# Side-chain choices for a minibinder against the tautomerase PptA

The surface this binder covers on phenylpyruvate tautomerase PptA, a 4-oxalocrotonate tautomerase family protein from Alphaproteobacteria, consists mainly of two helices and their adjoining loops. Small nonpolar side chains lie among charged ones, chiefly glutamates and arginines. All structures and binding effects described here are computed, and none has been checked by experiment.

Target sequence: MPIMFLSAAEGTFDQAAKDEIAEKLTDLGAECERLARTPFIRSTTYLHFCDLPAGDIYHGGKRATAKIATLLVNALEGGFDATAKEVFMERATKILGDASGQSGRVPAYVIFRDVSNISLGLFGGTATLKDLREPDPDAKPI

Starting sequence of the 66-residue binder: GEEEEEESDAEYRERLEELAEEFFEQLISEDRLDEAREDFGADPNDERQLRLYAYSEAMAYLRENA

The predicted pose of the binder on its target:
């Protein structure tokens, strides 16, 4: 946790950039949510790169001419406090800008979707913030 | 496991806010505003963004030194 989707035009992030983004966003999310520092909890952070054909990316009603990106962050309610969400937005935007060769104003949306405990399942059961902060010490990574 | 006294979320946030204030004051007194701009994108003339950077640094510190 969190569960993230990053949408951008194919070619915005090459494979090395994707690997870097995944590492950095995983570390950032765990820091901002105060997650347990175990291989198991780290393995519960999902990131999907949703690369779209260039013809499928629009902004302002026109085919994109900027390297726009949208990062959707699904997180358990209460995991990020309000200030931590702002920190995550700033740092994630810089991570995406650096990874796509953009400086200055990076055209990236970062959108939080808070998920209640009753609306999140993993391994067929509900997961709580306490479970993510105080996991079974013997739990093996996914 | 064994029972251990754990820091509550409120206690953690209080410690974090205290450290973030300390880091903000150091950022200003040591004139490290370029660091905030380069590392975080904070406008050196925007106190709110500088405090946000200090909060980020405090979270990183507590995670590594908890």

Helix 3 of the binder lays L52, Y55, S56 and M59 around target V87, while its R63 and E64 meet target R37. From helix 2, binder F40 rests against target V87, E90 and R91, and helix 1 reaches target R34 and R133. Each mutant is compared with the parent sequence, meaning the best design up to that point.

## R to Y at position 63

This helix 3 substitution is predicted to boost binding. Arginine hydrogen-bonds to the backbone of target A30 and L35, but holds a positive charge near target R37. Tyrosine gives up those bonds and still lies against target A30, E31 and R37, while binder E64 gains a backbone hydrogen bond with R37. Relief of repulsion plausibly outweighs the losses, which include some contacts of binder F40 and Y55. Y63 is carried forward.

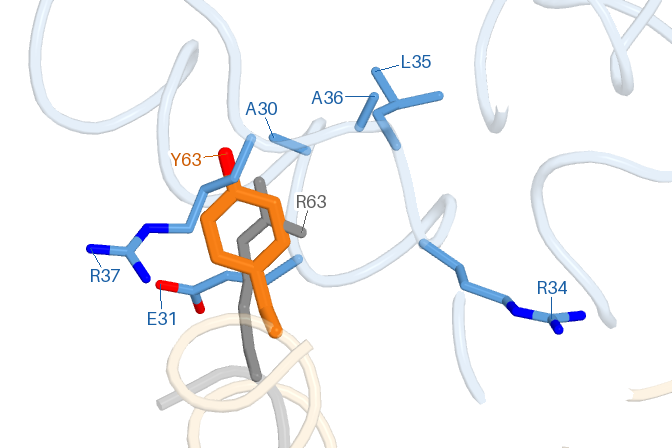
R to Y at position 63, with the old side chain gray, the new one orange and target residues, including A30, E31 and R37, blue. In every panel, a dashed line is a polar contact in that particular model; some don't hold up in repeat predictions, and the text doesn't count them.

## F to L at position 40

Predicted affinity is lower with leucine at this helix 2 position. It touches target E90 and R91 just as phenylalanine does, though the salt bridge from binder R48 to target E86 disappears. A flat ring may cover these long side chains better than a smaller, branched group. F40 stays.

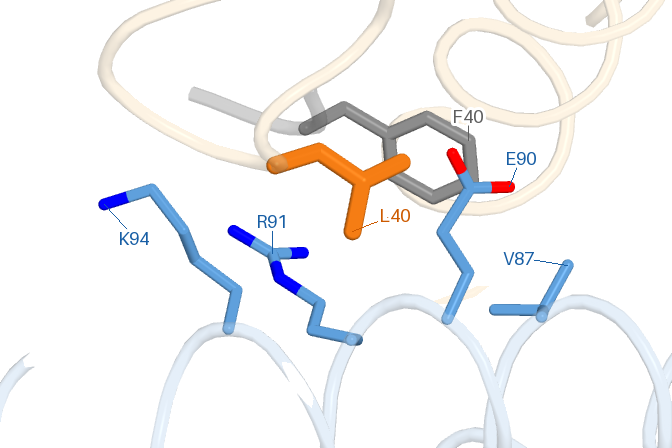
F to L at position 40, beside target V87, E90, R91 and K94.

## E to F at position 6

The predicted effect of this loop substitution is neutral. It removes a negative charge near target E134, but phenylalanine only grazes target R34, and binder E7 loses its salt bridge to that arginine. The gain and loss may cancel, and the parent sequence keeps E6.

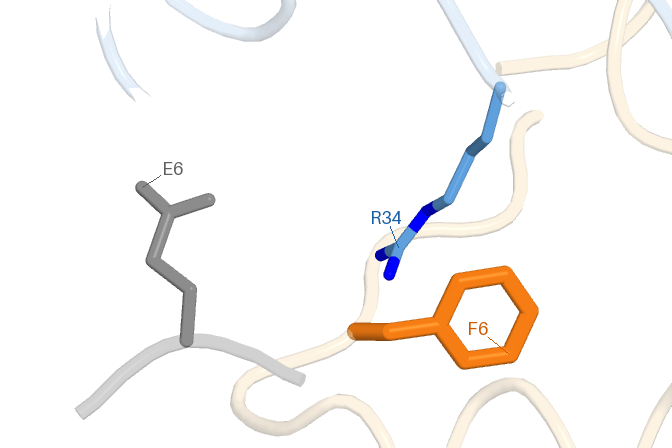
E to F at position 6 near target R34, with the old binder superimposed on the new pose.

## F to E at position 40

The glutamate mutant is inferior by the score and is set aside. Where the ring rests on target E90 and R91, glutamate finds no lasting contact. An acid might seem a natural partner for R91, but the neighboring E90 may repel it, and the ring's nonpolar surface is gone.

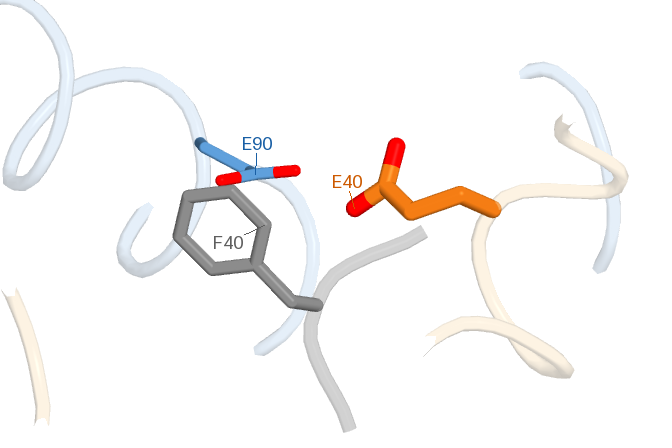
F to E at position 40 near target E90, with the old binder overlaid on the new pose.

## F to W at position 40

Tryptophan leaves predicted affinity about the same. It keeps the contacts with target E90 and R91 and adds V87, while binder Y55 regains target D81 and V87 and binder R48 pairs with target E90. The site appears to accept a larger aromatic ring, although the added contacts bring no clear advantage. F40 is retained.

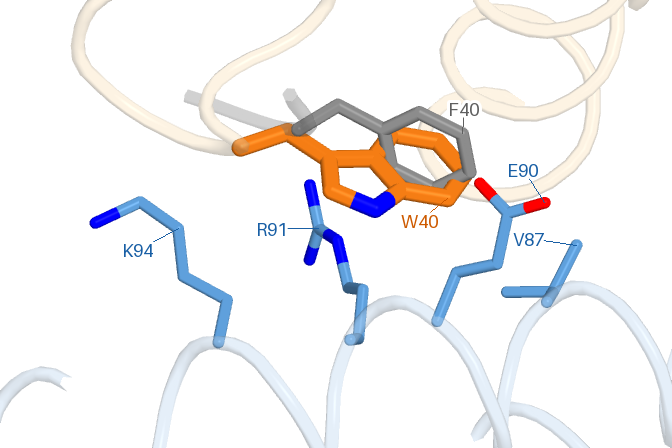
F to W at position 40, with target V87, E90, R91 and K94.

## L to I at position 52

This helix 3 substitution is predicted to diminish binding sharply. Leucine sits against target E86 and V87, whereas isoleucine meets target E31, C32 and V87 in a different pose of the binder. Although the two are isomers, isoleucine branches closer to the backbone, which may spoil the original fit. L52 stays.

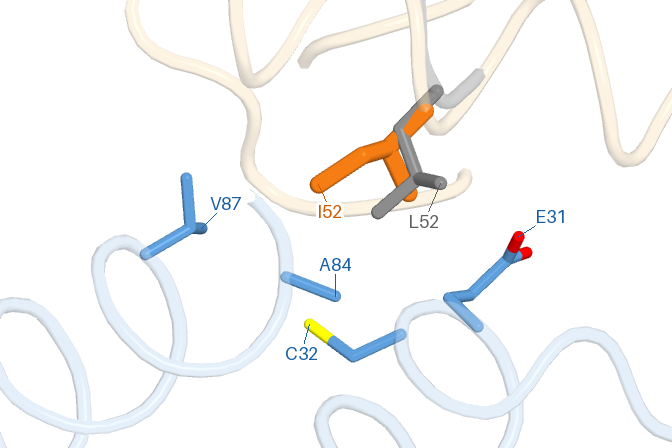
L to I at position 52, with target E31, C32, A84 and V87 and the old binder aligned to the new pose.

## R to K at position 48

The lysine mutant is level with the parent sequence by the score. Arginine, on helix 3, forms a salt bridge with target E86, which the shorter lysine hardly reaches. That pairing therefore seems to contribute little, and the substitution is not adopted.

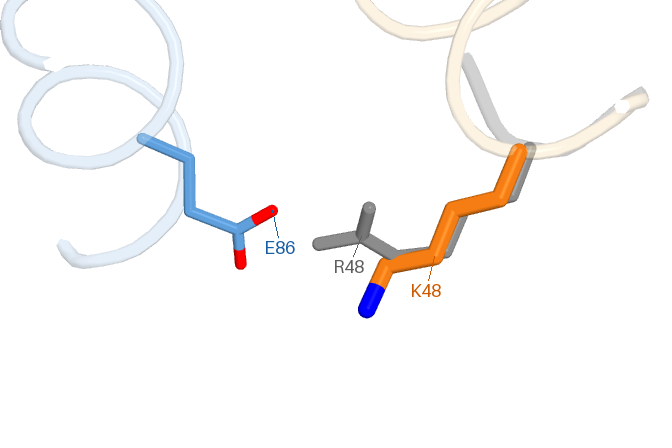
R to K at position 48, next to target E86.

## A to Q at position 66

Predicted affinity is higher with glutamine at the binder's C terminus. Alanine has no consistent contact with the target. Glutamine lies along target A36 and R37 and hydrogen-bonds to the backbone of target L35 and R37. Its length and amide group probably suit a loop whose backbone offers free polar partners. Q66 joins Y63 in the parent sequence.

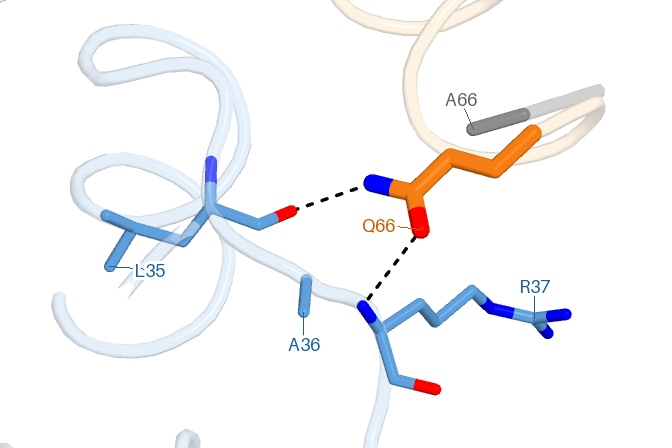
A to Q at position 66, alongside target L35, A36 and R37.

## F to R at position 40

The predicted effect of arginine here is negative. It still touches target R91, now setting like charges side by side, and loses the ring's contact with target E90. The salt bridge from binder E57 to target R91 and the backbone hydrogen bond between binder E38 and target K94 also vanish. Repulsion likely compounds the loss of the ring, and F40 remains.

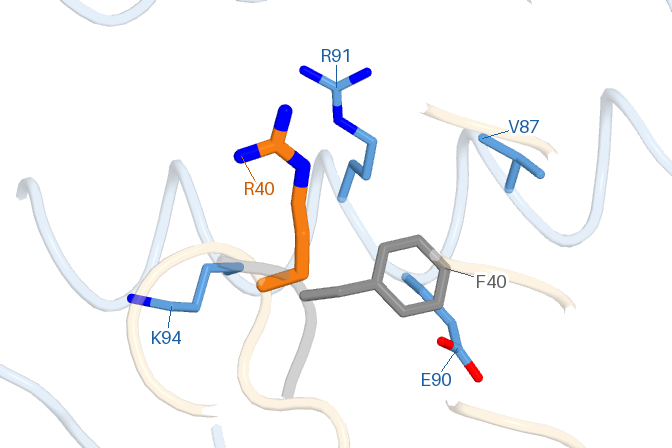
F to R at position 40, among target V87, E90, R91 and K94.

## M to V at position 59

Predicted affinity is far lower with valine at this helix 3 position. Methionine reaches target C32, A84 and V87, a nonpolar patch spanning both helices, while valine touches only target E31. Binder Y63 gains contacts with the target loop, but binder E6, E7 and A60 lose some of theirs. Valine is probably too short and branched to reach the patch. M59 is kept.

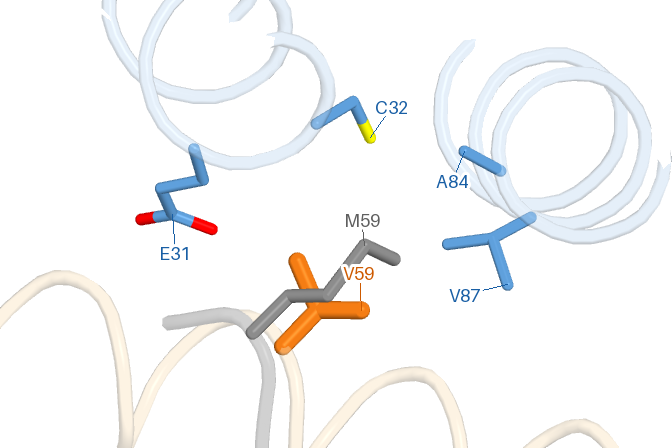
M to V at position 59, with target E31, C32, A84 and V87.

## S to Y at position 56

The tyrosine mutant is superior by the score. Serine, on helix 3, touches target V87 and hydrogen-bonds to target R91. Tyrosine does both and also presses against target L28 and the body of R91. Binder M59 picks up target T83, while binder E57 loses its salt bridge to R91. The ring likely buries more nonpolar surface while its hydroxyl preserves a polar link. Y56 enters the parent sequence.

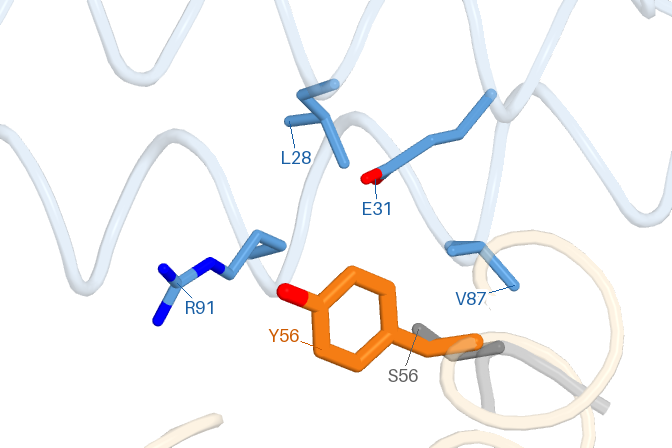
S to Y at position 56, facing target L28, E31, V87 and R91.

## Y to D at position 56

Aspartate is predicted to diminish binding. It stays against target V87 and R91 and forms a salt bridge with the latter, but loses target L28 and brings a negative charge near target E31. The ion pair apparently cannot repay the lost packing and added repulsion, so Y56 stays.

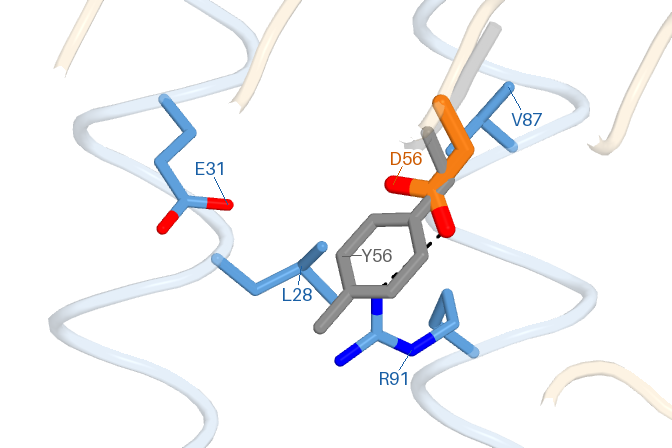
Y to D at position 56, with target L28, E31, V87 and R91.

## L to D at position 52

This substitution has a strongly negative predicted effect and is discarded. The mutant cannot be placed reliably on the target, so its contacts are unknown. Leucine's neighbors suggest a cause: aspartate would put a charge against nonpolar target V87 and beside acidic target E86.

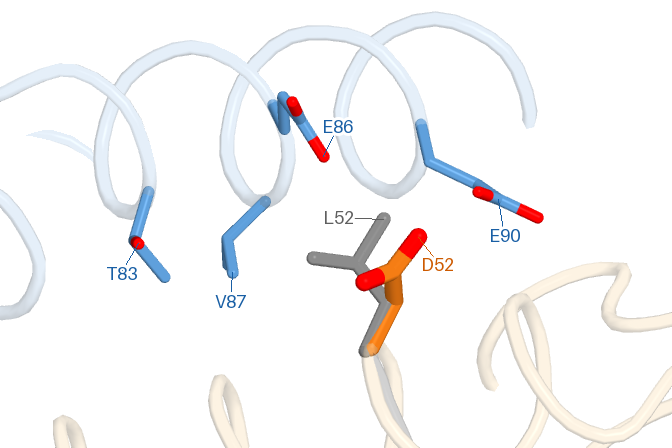
L to D at position 52, overlaid on the parent's pose, with target T83, E86, V87 and E90.

## E to A at position 64

The alanine mutant is far inferior by the score. Glutamate, near the end of helix 3, forms a salt bridge with target R37 that alanine cannot make, and the mutant has no dependable modeled position on the target. The charge pair may help anchor this end of the helix. E64 is retained.

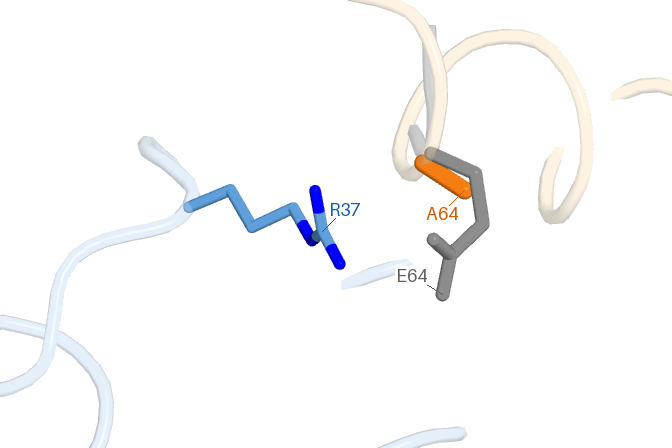
E to A at position 64, superimposed on the parent's pose beside target R37.

## M to L at position 59

Leucine is predicted to diminish binding greatly. Of methionine's contacts with target C32, T83, A84 and V87, only C32 survives, and binder E7, A60 and Q66 also lose contacts. Together with the valine result, this suggests that nonpolar character is insufficient and that the patch favors a long, flexible, unbranched chain. M59 stays.

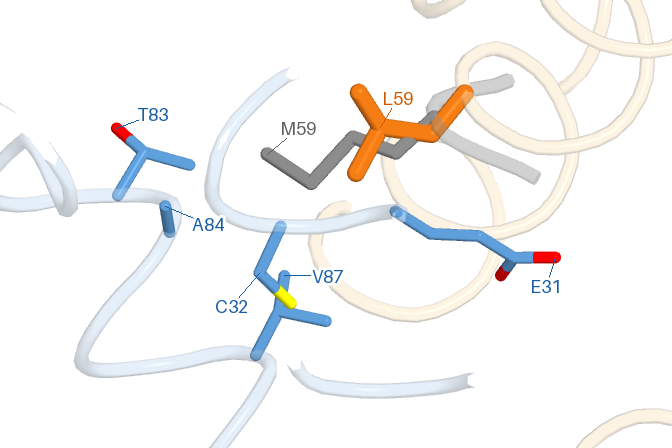
M to L at position 59, among target E31, C32, T83, A84 and V87.

## E to D at position 64

Predicted affinity is essentially unchanged with aspartate. The shorter acid keeps the salt bridge to target R37. Set beside the alanine mutant, this implies that charge matters more here than exact length. The parent sequence keeps E64.

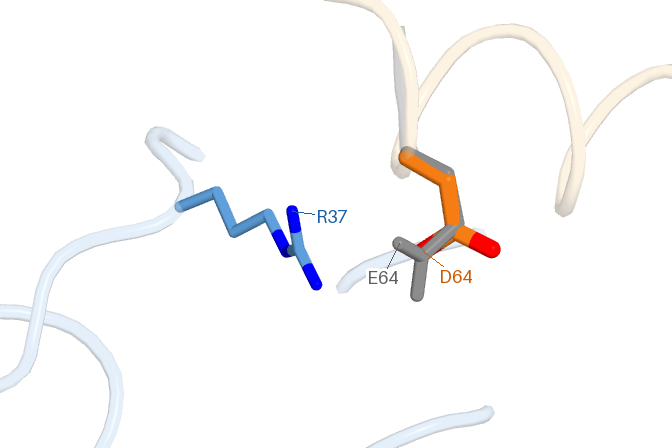
E to D at position 64, next to target R37.

## Y to K at position 56

With lysine, predicted affinity is lower. Its chain still lies against target V87 and R91, but the contact with target L28 and the hydrogen bond to R91 are gone, and new contacts from binder Y55 do not compensate. Both charged replacements miss L28, which supports a role for the ring's reach. Y56 remains.

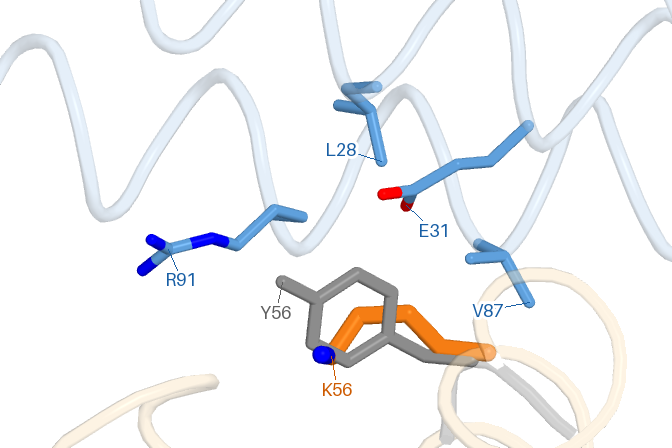
Y to K at position 56, beside target L28, E31, V87 and R91.

## S to V at position 8

This loop substitution has no clear predicted effect and is not kept. Serine and valine both only brush target R34. Binder E7 loses its salt bridge and backbone hydrogen bond with R34, while binder E6 no longer sits near the like charge of target E134. These changes may offset each other or simply matter little.

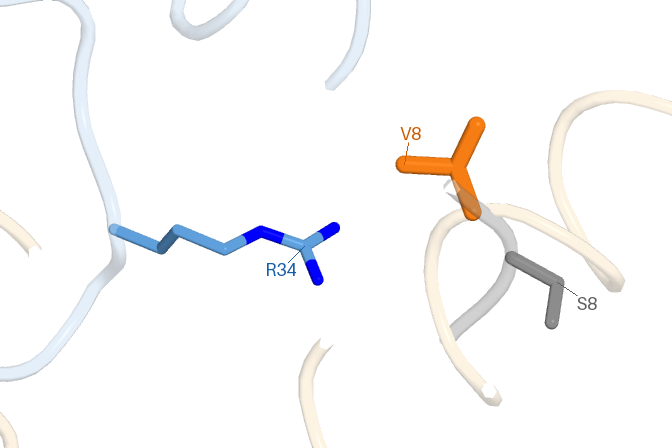
S to V at position 8, near target R34.

## F to L at position 40, alongside Y56 and Q66

In the current parent sequence, the predicted effect of leucine is negative, as it is in the earlier one. Phenylalanine now covers target V87, E90 and R91, whereas leucine reaches only R91. Binder L52 loses target V87, and the hydrogen bond from binder Y56 moves from target R91 to E31. The ring may also help seat these neighbors, and F40 is kept.

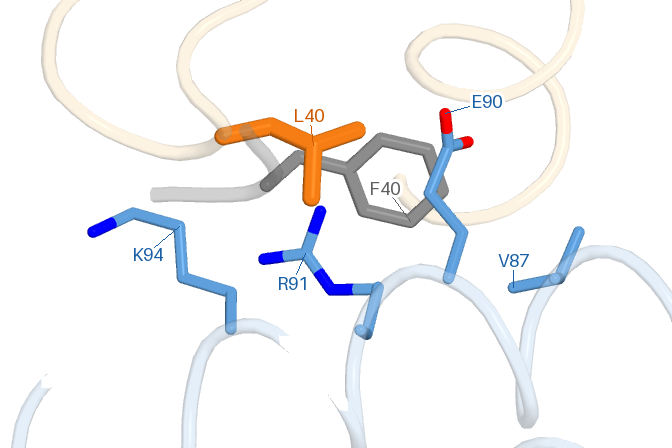
F to L at position 40, shown with target V87, E90, R91 and K94.

## The resulting design

The best design carries three substitutions: R to Y at position 63, A to Q at position 66 and S to Y at position 56. It is far superior to the starting design by the score, and its interface is predicted with confidence.

Final sequence: GEEEEEESDAEYRERLEELAEEFFEQLISEDRLDEAREDFGADPNDERQLRLYAYYEAMAYLYENQ

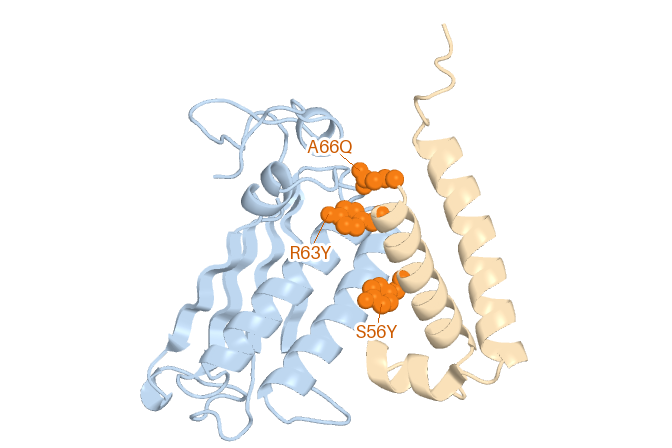
The whole final complex, with the target pale blue, the binder pale orange and the side chains that differ from the start as orange spheres.

## What this target wants from a binder

The predictions favor an interface carried by helix 3, with the largest penalties at binder positions 52, 59 and 64. They favor leucine at 52 against target E86 and V87, methionine at 59 reaching target C32, A84 and V87, and either acid at 64 opposite target R37. Even conservative replacements, such as isoleucine at 52 or leucine at 59, are predicted to be very costly, as is removing the charge at 64.

Around these positions, the models prefer aromatic rings: phenylalanine or tryptophan at 40 over target E90 and R91, tyrosine at 56 reaching target L28 and R91, and tyrosine at 63 beside target R37. Glutamine at 66 adds predicted affinity, probably by engaging the target loop's backbone. The substitutions tried at binder positions 6, 8 and 48 make little difference.

Although this surface is rich in charges, the predictions argue against trading packing for charge at binder positions 40, 52 and 56, and against placing arginine beside target R37 or R91.